The target is protein amnionless from Onchocercidae, possibly a single domain of it.

Target sequence: MSNNIKVETISEVYFKQSPSLGFYNGSNWLVSKDGILWRPALHVLQVPSSQDTAIIPSDSGARILLEDFVTIGALILAGQAINNDTFNGLLLRSIEGQFQFDLAPKLKYVRSIDGINYQWHNFKNTVTITGETMEKYTVGQLNSNLEAEKLALICSYRQCQSTTASKCSRTFRPIGHCCEICGNIENQID

Starting minibinder: MVRVKLPTSEKTFEYVVEVYRERFGDEEIGFEDDAFVIESDDEEEAQIKASFLASVATEYEERQ

Predicted starting complex, target first:
């Protein structure tokens, strides 16, 4: 016989919670090289990657959805630099952190202990903070978000205009770009 | 060597090059025959640059 306390069902009124903002939705980020001039970037370049510092200010009020594993260079959360151990502790042991960061199902595991299923997080690998930061963004360096699954996720937030409306003679889709653009690439023989 | 050409106007080129240099540092980006011209020995690098230039150019032209 179960010793659990019986809970009566009552009528409850809940305040509607705002939806989480996706980490991989580039429109949620502004980009800066110098910390002074902030502007939008586009496509893969607008989402923090392995050599970027991600800054989440305290007054945003945003709940952030982690749609997939994240790799970034540094994290500043509410004015505090956060390392791997602190972030994973923040997610695991803090009500505020779990309120601020929503985790997609792929970041959670089900583990059975004594016949009881527990939902478990991959706490060491949810966010990887590399400690590598760039003084400038160098084209051709590894951008962790160029991986096909990450790029597809980033691009799932974008709508593309038809190139037929622009009457382009040639189109192509550059690496890291979600949409076809007017132009061409040719090999040059030197 | 890979050569990328992206149609643009001189006005758009001048704006976009300034934004590009702010983001990527001092790199050579040419303007020939009303087009951005990027030359690189690395096709992936050229395509990443093309992605950025096209994006900024489109955003700028839509605001005009």
């Amino acid at each position: 016989m179960s010793n659990n306390i019986k809970v009566e069902t009552i009528s409850e009124v809940y305040f509607k919670q705002s939806p989480s903002l996706g980490f991989y939705n580039g429109s949620n980020w502004l980009v800066s090289k110098d910390g002074i001039l902030w502007r939008p970037a586009l496509h893969v370049l607008q989402v923090p990657s392995s050599q970027d510092t991600a800054i989440i200010p305290s007054d945003s009020g945003a709940r952030i959805l982690l749609e997939d594993f994240v790799t970034i260079g540094a994290l500043i959360l509410a004015g505090q630099a956060i390392n791997n151990d602190t972030f994973n502790g923040l997610l695991l042991r803090s009500i505020e952190g779990q309120f601020q960061f929503d985790l997609a199902p792929k970041l959670k595991y089900v583990r059975s202990i004594d016949g009881i299923n527990y939902q478990w997080h991959n706490f060491k690998n949810t966010v990887t903070i590399t400690g590598e930061t760039m003084e400038k963004y160098t084209v051709g360096q590894l951008n962790s978000n160029l991986e096909a699954e990450k790029l597809a996720l980033i691009c799932s937030y974008r709508q593309c205009q038809s190139t037929t409306a622009s009457k382009c003679s040639r189109t192509f889709r550059p690496i890291g770009h979600c949409c076809e653009i007017c132009g061409n690439i040719e090999n040059q023989i030197d | 060597m890979v050569r990328v050409k992206l149609p643009t106007s001189e006005k758009t080129f001048e704006y976009v090059v300034e934004v590009y240099r702010e983001r990527f540092g001092d790199e050579e980006i040419g303007f020939e025959d009303d087009a951005f011209v990027i030359e690189s020995d690395d096709e992936e690098e050229a395509q990443i640059k093309a992605s950025f230039l096209a994006s900024v150019a489109t955003e700028y032209e839509e605001r005009q």

All structures and binding outcomes here are computed predictions, and none has been measured.

## Step 1

The starting binder is the first template, the best design so far. Does binding go up, down or stay flat with Val4 to Tyr and Phe24 to Trp?

Prediction: Down. Val4, on the binder's first strand, packs against the target's Ile185, and Phe24, on its first helix, against the target's Tyr137 and Val139. The bulkier rings may crowd these sites, but no reliable pose emerges to show it.

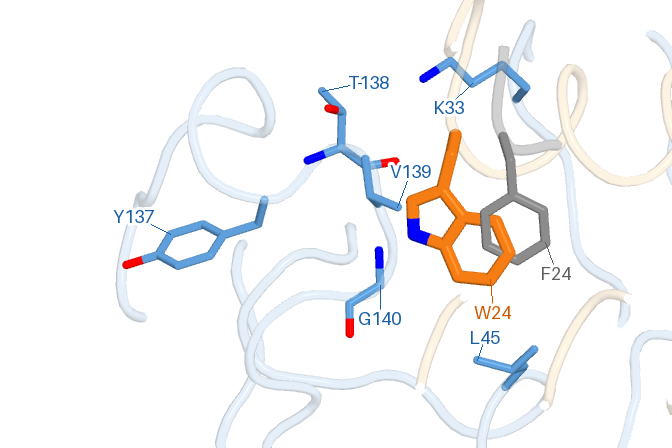
Phe24 to Trp near the target's Tyr137 and Val139, with the old side chain gray, the new one orange and target residues blue. The close-ups each come from a single predicted structure, whose polar contacts are dashed; some don't hold up in repeat predictions, and the text doesn't count them.

## Step 2

Does the template gain or lose affinity with Val4 to Trp and Ser55 to His?

Prediction: It loses affinity. Ser55, on the second helix, touches the target's Leu42 and hydrogen-bonds to its His177. Both changes put rings in place of small side chains, and either could hinder the fit, though the variant's placement is uncertain.

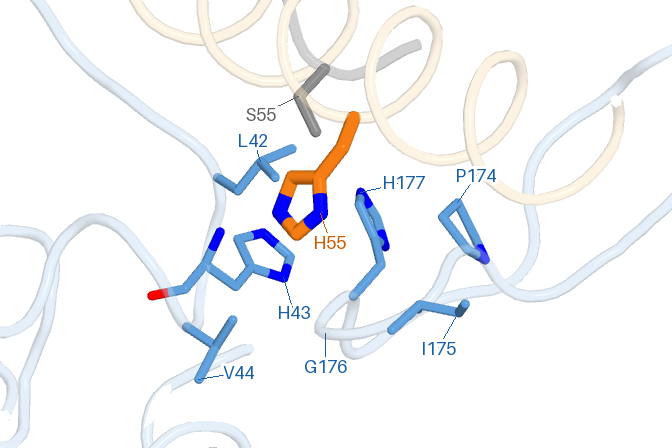
Ser55 to His near the target's Leu42 and His177.

## Step 3

Which way does affinity move with Met1 to Gln and Glu22 to Asp?

Prediction: Downward. Met1 pairs its backbone with the target's Gln188 and packs against it, while Glu22 forms a salt bridge with the target's Arg39. Asp keeps the charge but may fall short of that partner; the new contacts cannot be established.

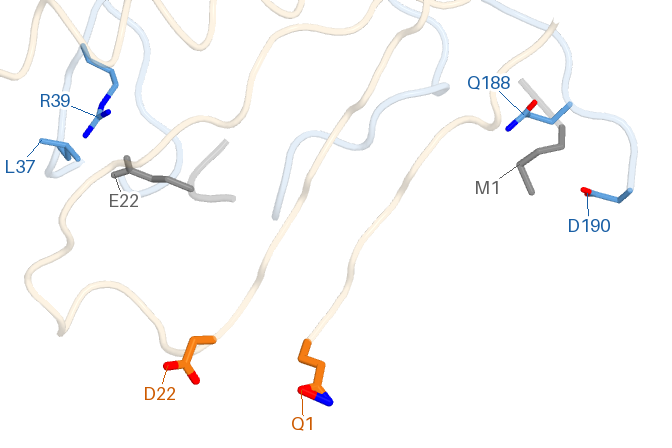
Met1 to Gln and Glu22 to Asp, laid onto the template's pose near the target's Gln188 and Arg39.

## Step 4

Is binding up, down or flat after Tyr15 to Phe, Gln47 to Leu and Ala54 to Ser?

Prediction: Down. Tyr15 has no steady contact, and Ala54 touches the target's Ile181. Gln47 lies against the target's Pro174, Ile175 and Ile185 and hydrogen-bonds to the Ile175 backbone. A Leu side chain cannot make that bond, a plausible cost, although the complex is too uncertain to tell.

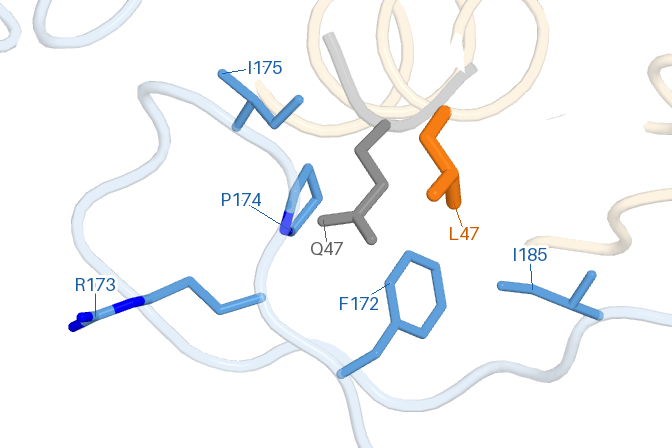
Gln47 to Leu near the target's Pro174, Ile175 and Ile185.

## Step 5

Do Val19 to Leu, Glu45 to Arg and Ala50 to Leu bring a gain or a loss in affinity?

Prediction: A loss. Val19 grazes the target's Arg39, Glu45 meets its Val139, and Ala50 sits against its Phe172 and Pro174. Leu may need more room than Ala50 has, but without a dependable pose the charge reversal at 45 is also suspect.

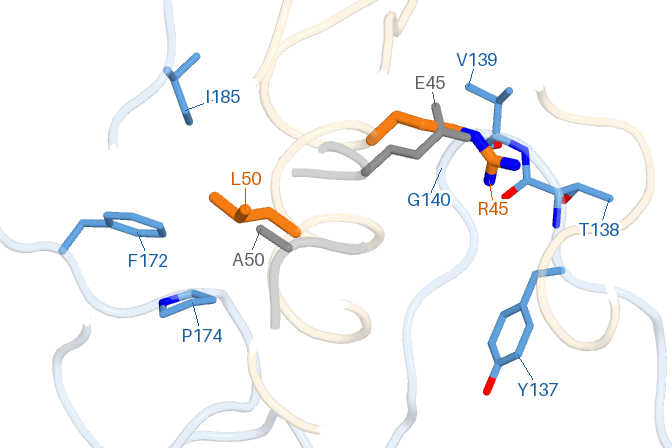
Ala50 to Leu and Glu45 to Arg near the target's Phe172, Pro174 and Val139.

## Step 6

Where does affinity go with Arg23 to Trp and Phe24 to Glu?

Prediction: Downward. Arg23 only brushes the target's Val31, Lys33, Leu45 and Tyr137. Glu24 replaces a ring that covers the target's Tyr137 and Val139 with a charge, which would be costly to bury. The variant finds no clear placement.

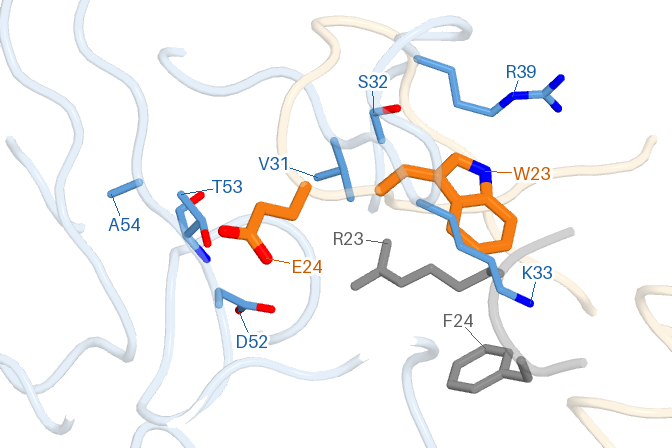
Arg23 to Trp and Phe24 to Glu, laid onto the template's pose near the target's Val31, Ser32 and Lys33.

## Step 7

Up, down or flat: what follows Arg3 to His, Lys49 to Arg and Glu59 to Lys?

Prediction: Binding goes down. Arg3 pairs its backbone with the target's Glu186, Lys49 rests on its Val139, and Glu59 skims its Pro40. These contacts do not explain the drop, and the variant's own are unresolved. The starting binder remains the template.

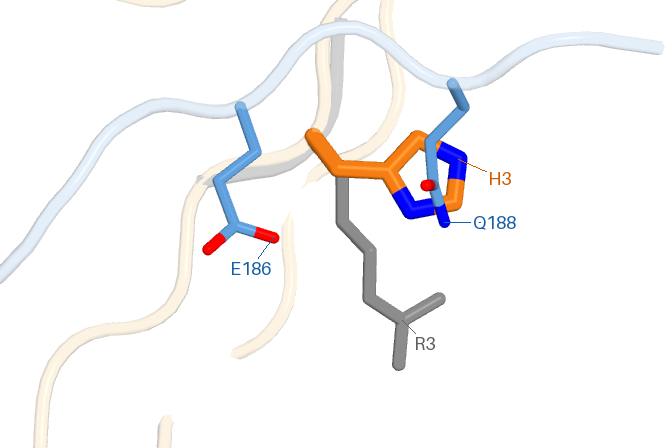
Arg3 to His, laid onto the template's pose near the target's Glu186 and Gln188.

## Step 8

Is affinity gained or lost with Lys5 to Ala and Arg23 to Trp?

Prediction: Gained, by a large margin. Ala5 keeps the backbone hydrogen bond to the target's Asn184. Where Arg23 made glancing contact, Trp23 packs against the target's Val31, Ser32, Lys33 and Tyr137 and makes a backbone hydrogen bond to Lys33. The binder's Tyr15 also gains a hydrogen bond to the target's Arg39.

The broad ring plausibly fills underused space, which would point to Glu24 as the trouble in step 6, though Ala5 may contribute here. This variant becomes the template.

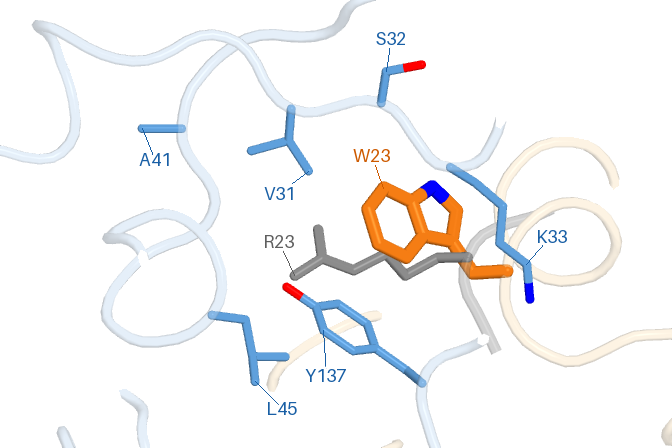
Arg23 to Trp near the target's Val31, Ser32, Lys33 and Tyr137.

## Step 9

Which direction does affinity take with Gln47 to Val, Lys49 to Leu and Ser51 to Met?

Prediction: Sharply downward. The changes remove the side chains that hydrogen-bond to the target's Ile175 (Gln47) and His177 (Ser51), and make position 49 nonpolar beside its Val139. Added hydrophobic surface may not repay those bonds, though no trustworthy pose is available.

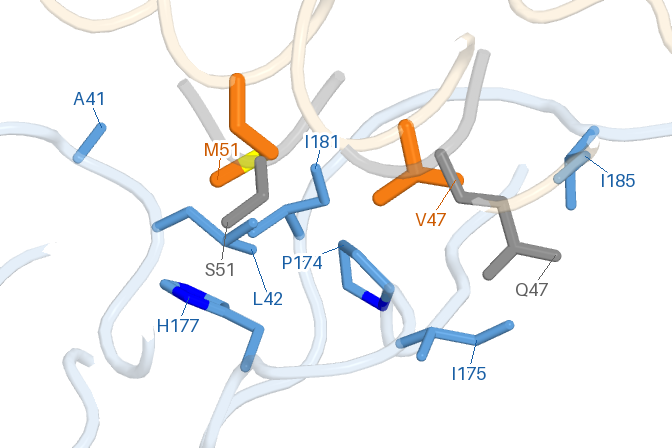
Ser51 to Met and Gln47 to Val near the target's Pro174, Ile175 and His177.

## Step 10

Does binding rise, fall or hold after Val4 to Leu, Tyr15 to Ile and Gln47 to Phe?

Prediction: It falls steeply. Leu4 reshapes the side chain facing the target's Ile185, while Ile15 and Phe47 lack the groups that bond to its Arg39 and Ile175. Losing those polar anchors could explain the fall, but the arrangement is again uncertain.

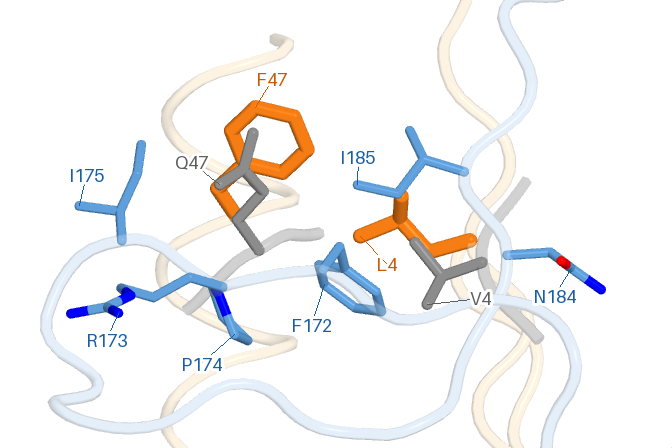
Gln47 to Phe and Val4 to Leu near the target's Phe172, Ile175 and Ile185.

## Step 11

Does the variant with Met1 to His and Glu59 to Ile gain or lose affinity?

Prediction: It loses affinity. His1 keeps the backbone pairing with the target's Gln188 and adds another hydrogen bond. Ile59 extends contact from the target's Pro40 to its Leu42, His43 and His177. Elsewhere, the binder's Glu18 gains a salt bridge to the target's Arg39, but Tyr15 loses its bond there, and Val2 and Glu44 lose packing. This mixed exchange gives no clear explanation.

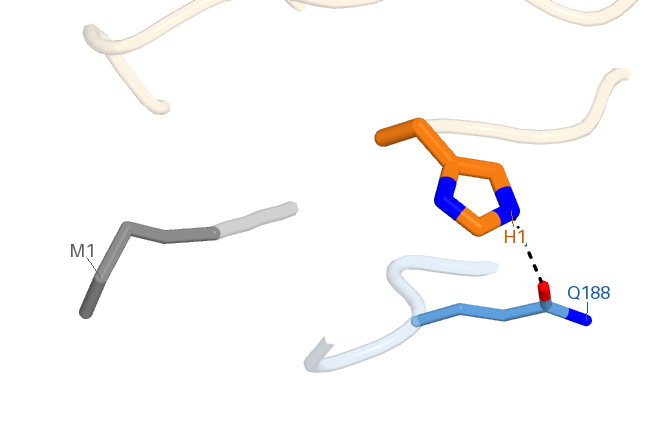
Met1 to His near the target's Gln188, with the old binder laid onto the new pose.

## Step 12

How does affinity move with Glu44 to Lys and Ala54 to Gln?

Prediction: Upward. Position 44 touches the target's Ile175 with either charge. Gln54 retains Ala's contact with the target's Ile181 and also reaches its His177. The longer side chain may bridge the two, although the charge reversal could help too. Both changes enter the template.

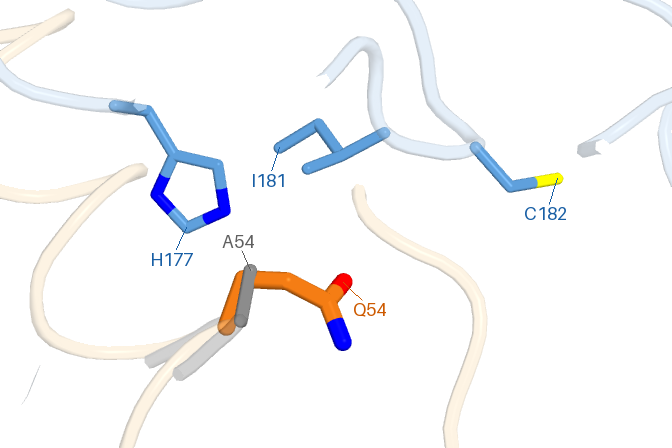
Ala54 to Gln near the target's His177 and Ile181.

## Step 13

Is binding up, down or flat with Ile48 to Phe and Ser55 to Thr?

Prediction: Down. Phe48 spreads from the target's Val139 to its Leu42, Leu45 and Tyr137, and Thr55 touches its Ala41 as well as Leu42. The binder's Trp23, however, loses contact with the target's Ser32. The added bulk may shift the helices, so more contact need not mean a better fit.

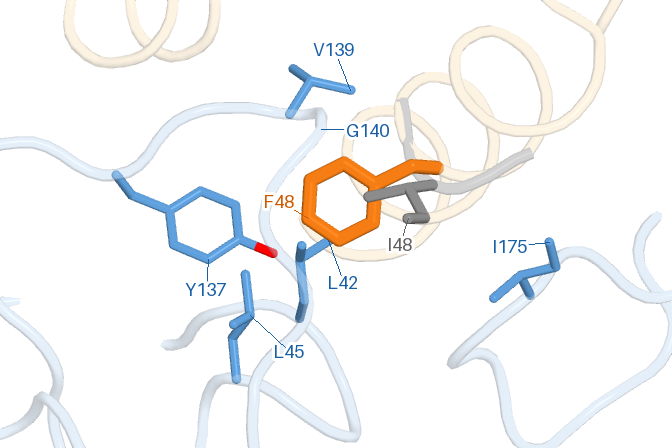
Ile48 to Phe near the target's Leu42, Leu45, Tyr137 and Val139.

## Step 14

Is there a gain or a loss in affinity with Val4 to Ile, Lys44 to His and Glu45 to Tyr?

Prediction: A gain. Ile4 keeps Val's contact with the target's Ile185 and adds its Phe172. His44 stays against the target's Ile175, and Tyr45 meets its Thr138 instead of Val139. The binder's Glu22 and Trp23 gain packing too. Like Val, and unlike Leu, Tyr or Trp, Ile branches next to the backbone, which may suit this strand, but no change is tested alone. All three join the template.

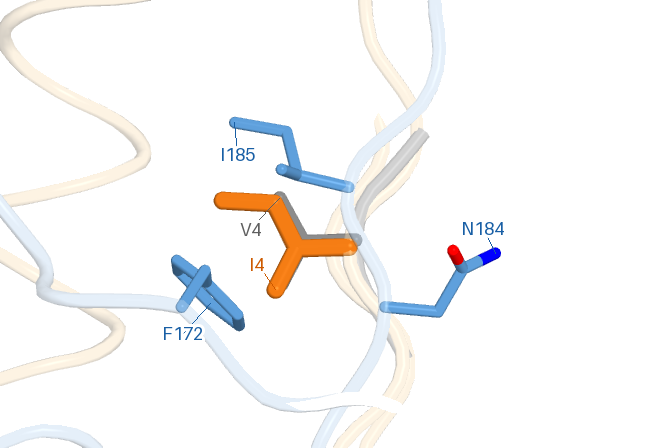
Val4 to Ile near the target's Phe172 and Ile185.

## Step 15

Which way does affinity go with Asp41 to Phe and Ala50 to Ile?

Prediction: Far downward. Position 41, in a binder loop, makes no steady contact either way. Ala50 packs against the target's Pro174, whereas Ile50 only grazes Pro174, Phe172 and Ile181. The binder's Trp23 and Phe52 lose the target's Leu42, and Ile48 loses its Ile175. Extra bulk at 50 may prop the helix away, consistent with step 5.

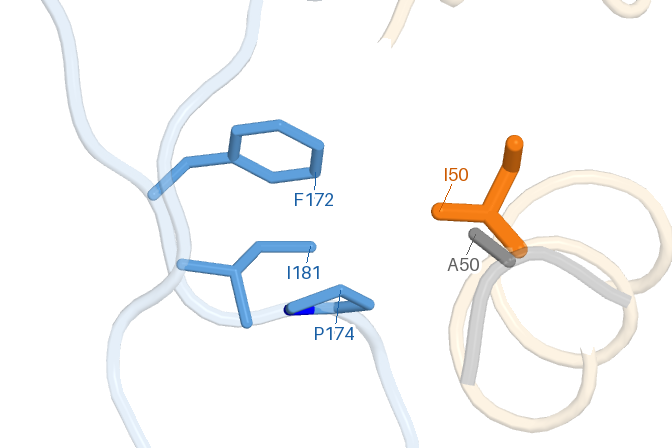
Ala50 to Ile near the target's Phe172, Pro174 and Ile181.

## What the predictions favor

The best design comes from step 14 and is predicted, with a confident interface, to bind far better than the start. It carries Ile4, Ala5, Trp23, His44, Tyr45 and Gln54.

Final sequence: MVRIALPTSEKTFEYVVEVYREWFGDEEIGFEDDAFVIESDDEHYAQIKASFLQSVATEYEERQ

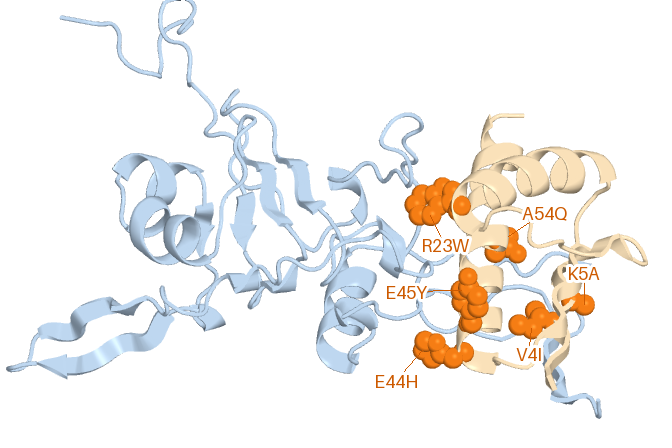
The final complex, with the target pale blue, the binder pale orange and side chains that differ from the start as orange spheres.

Because changes come in groups, preferences at single positions are inferences. The predictions favor a binder strand whose backbone at 1, 3 and 5 pairs with the target's Gln188, Glu186 and Asn184, with Ile4 covering Phe172 and Ile185. On the first helix, they favor aromatic Trp23 against the target's Val31 to Lys33, Phe24 on its Val139, and polar Tyr15 and acidic Glu22 engaging its Arg39.

On the second helix, they favor hydrogen bonds from Gln47 and Ser51 to the target's Ile175 backbone and His177, a small Ala50 against its Pro174, and a longer Gln54 spanning its His177 and Ile181. They weigh against large rings at 4, a charge at 24, added bulk at 48, 50 or 55, and nonpolar replacements for the hydrogen-bonding side chains at 15, 47 and 51.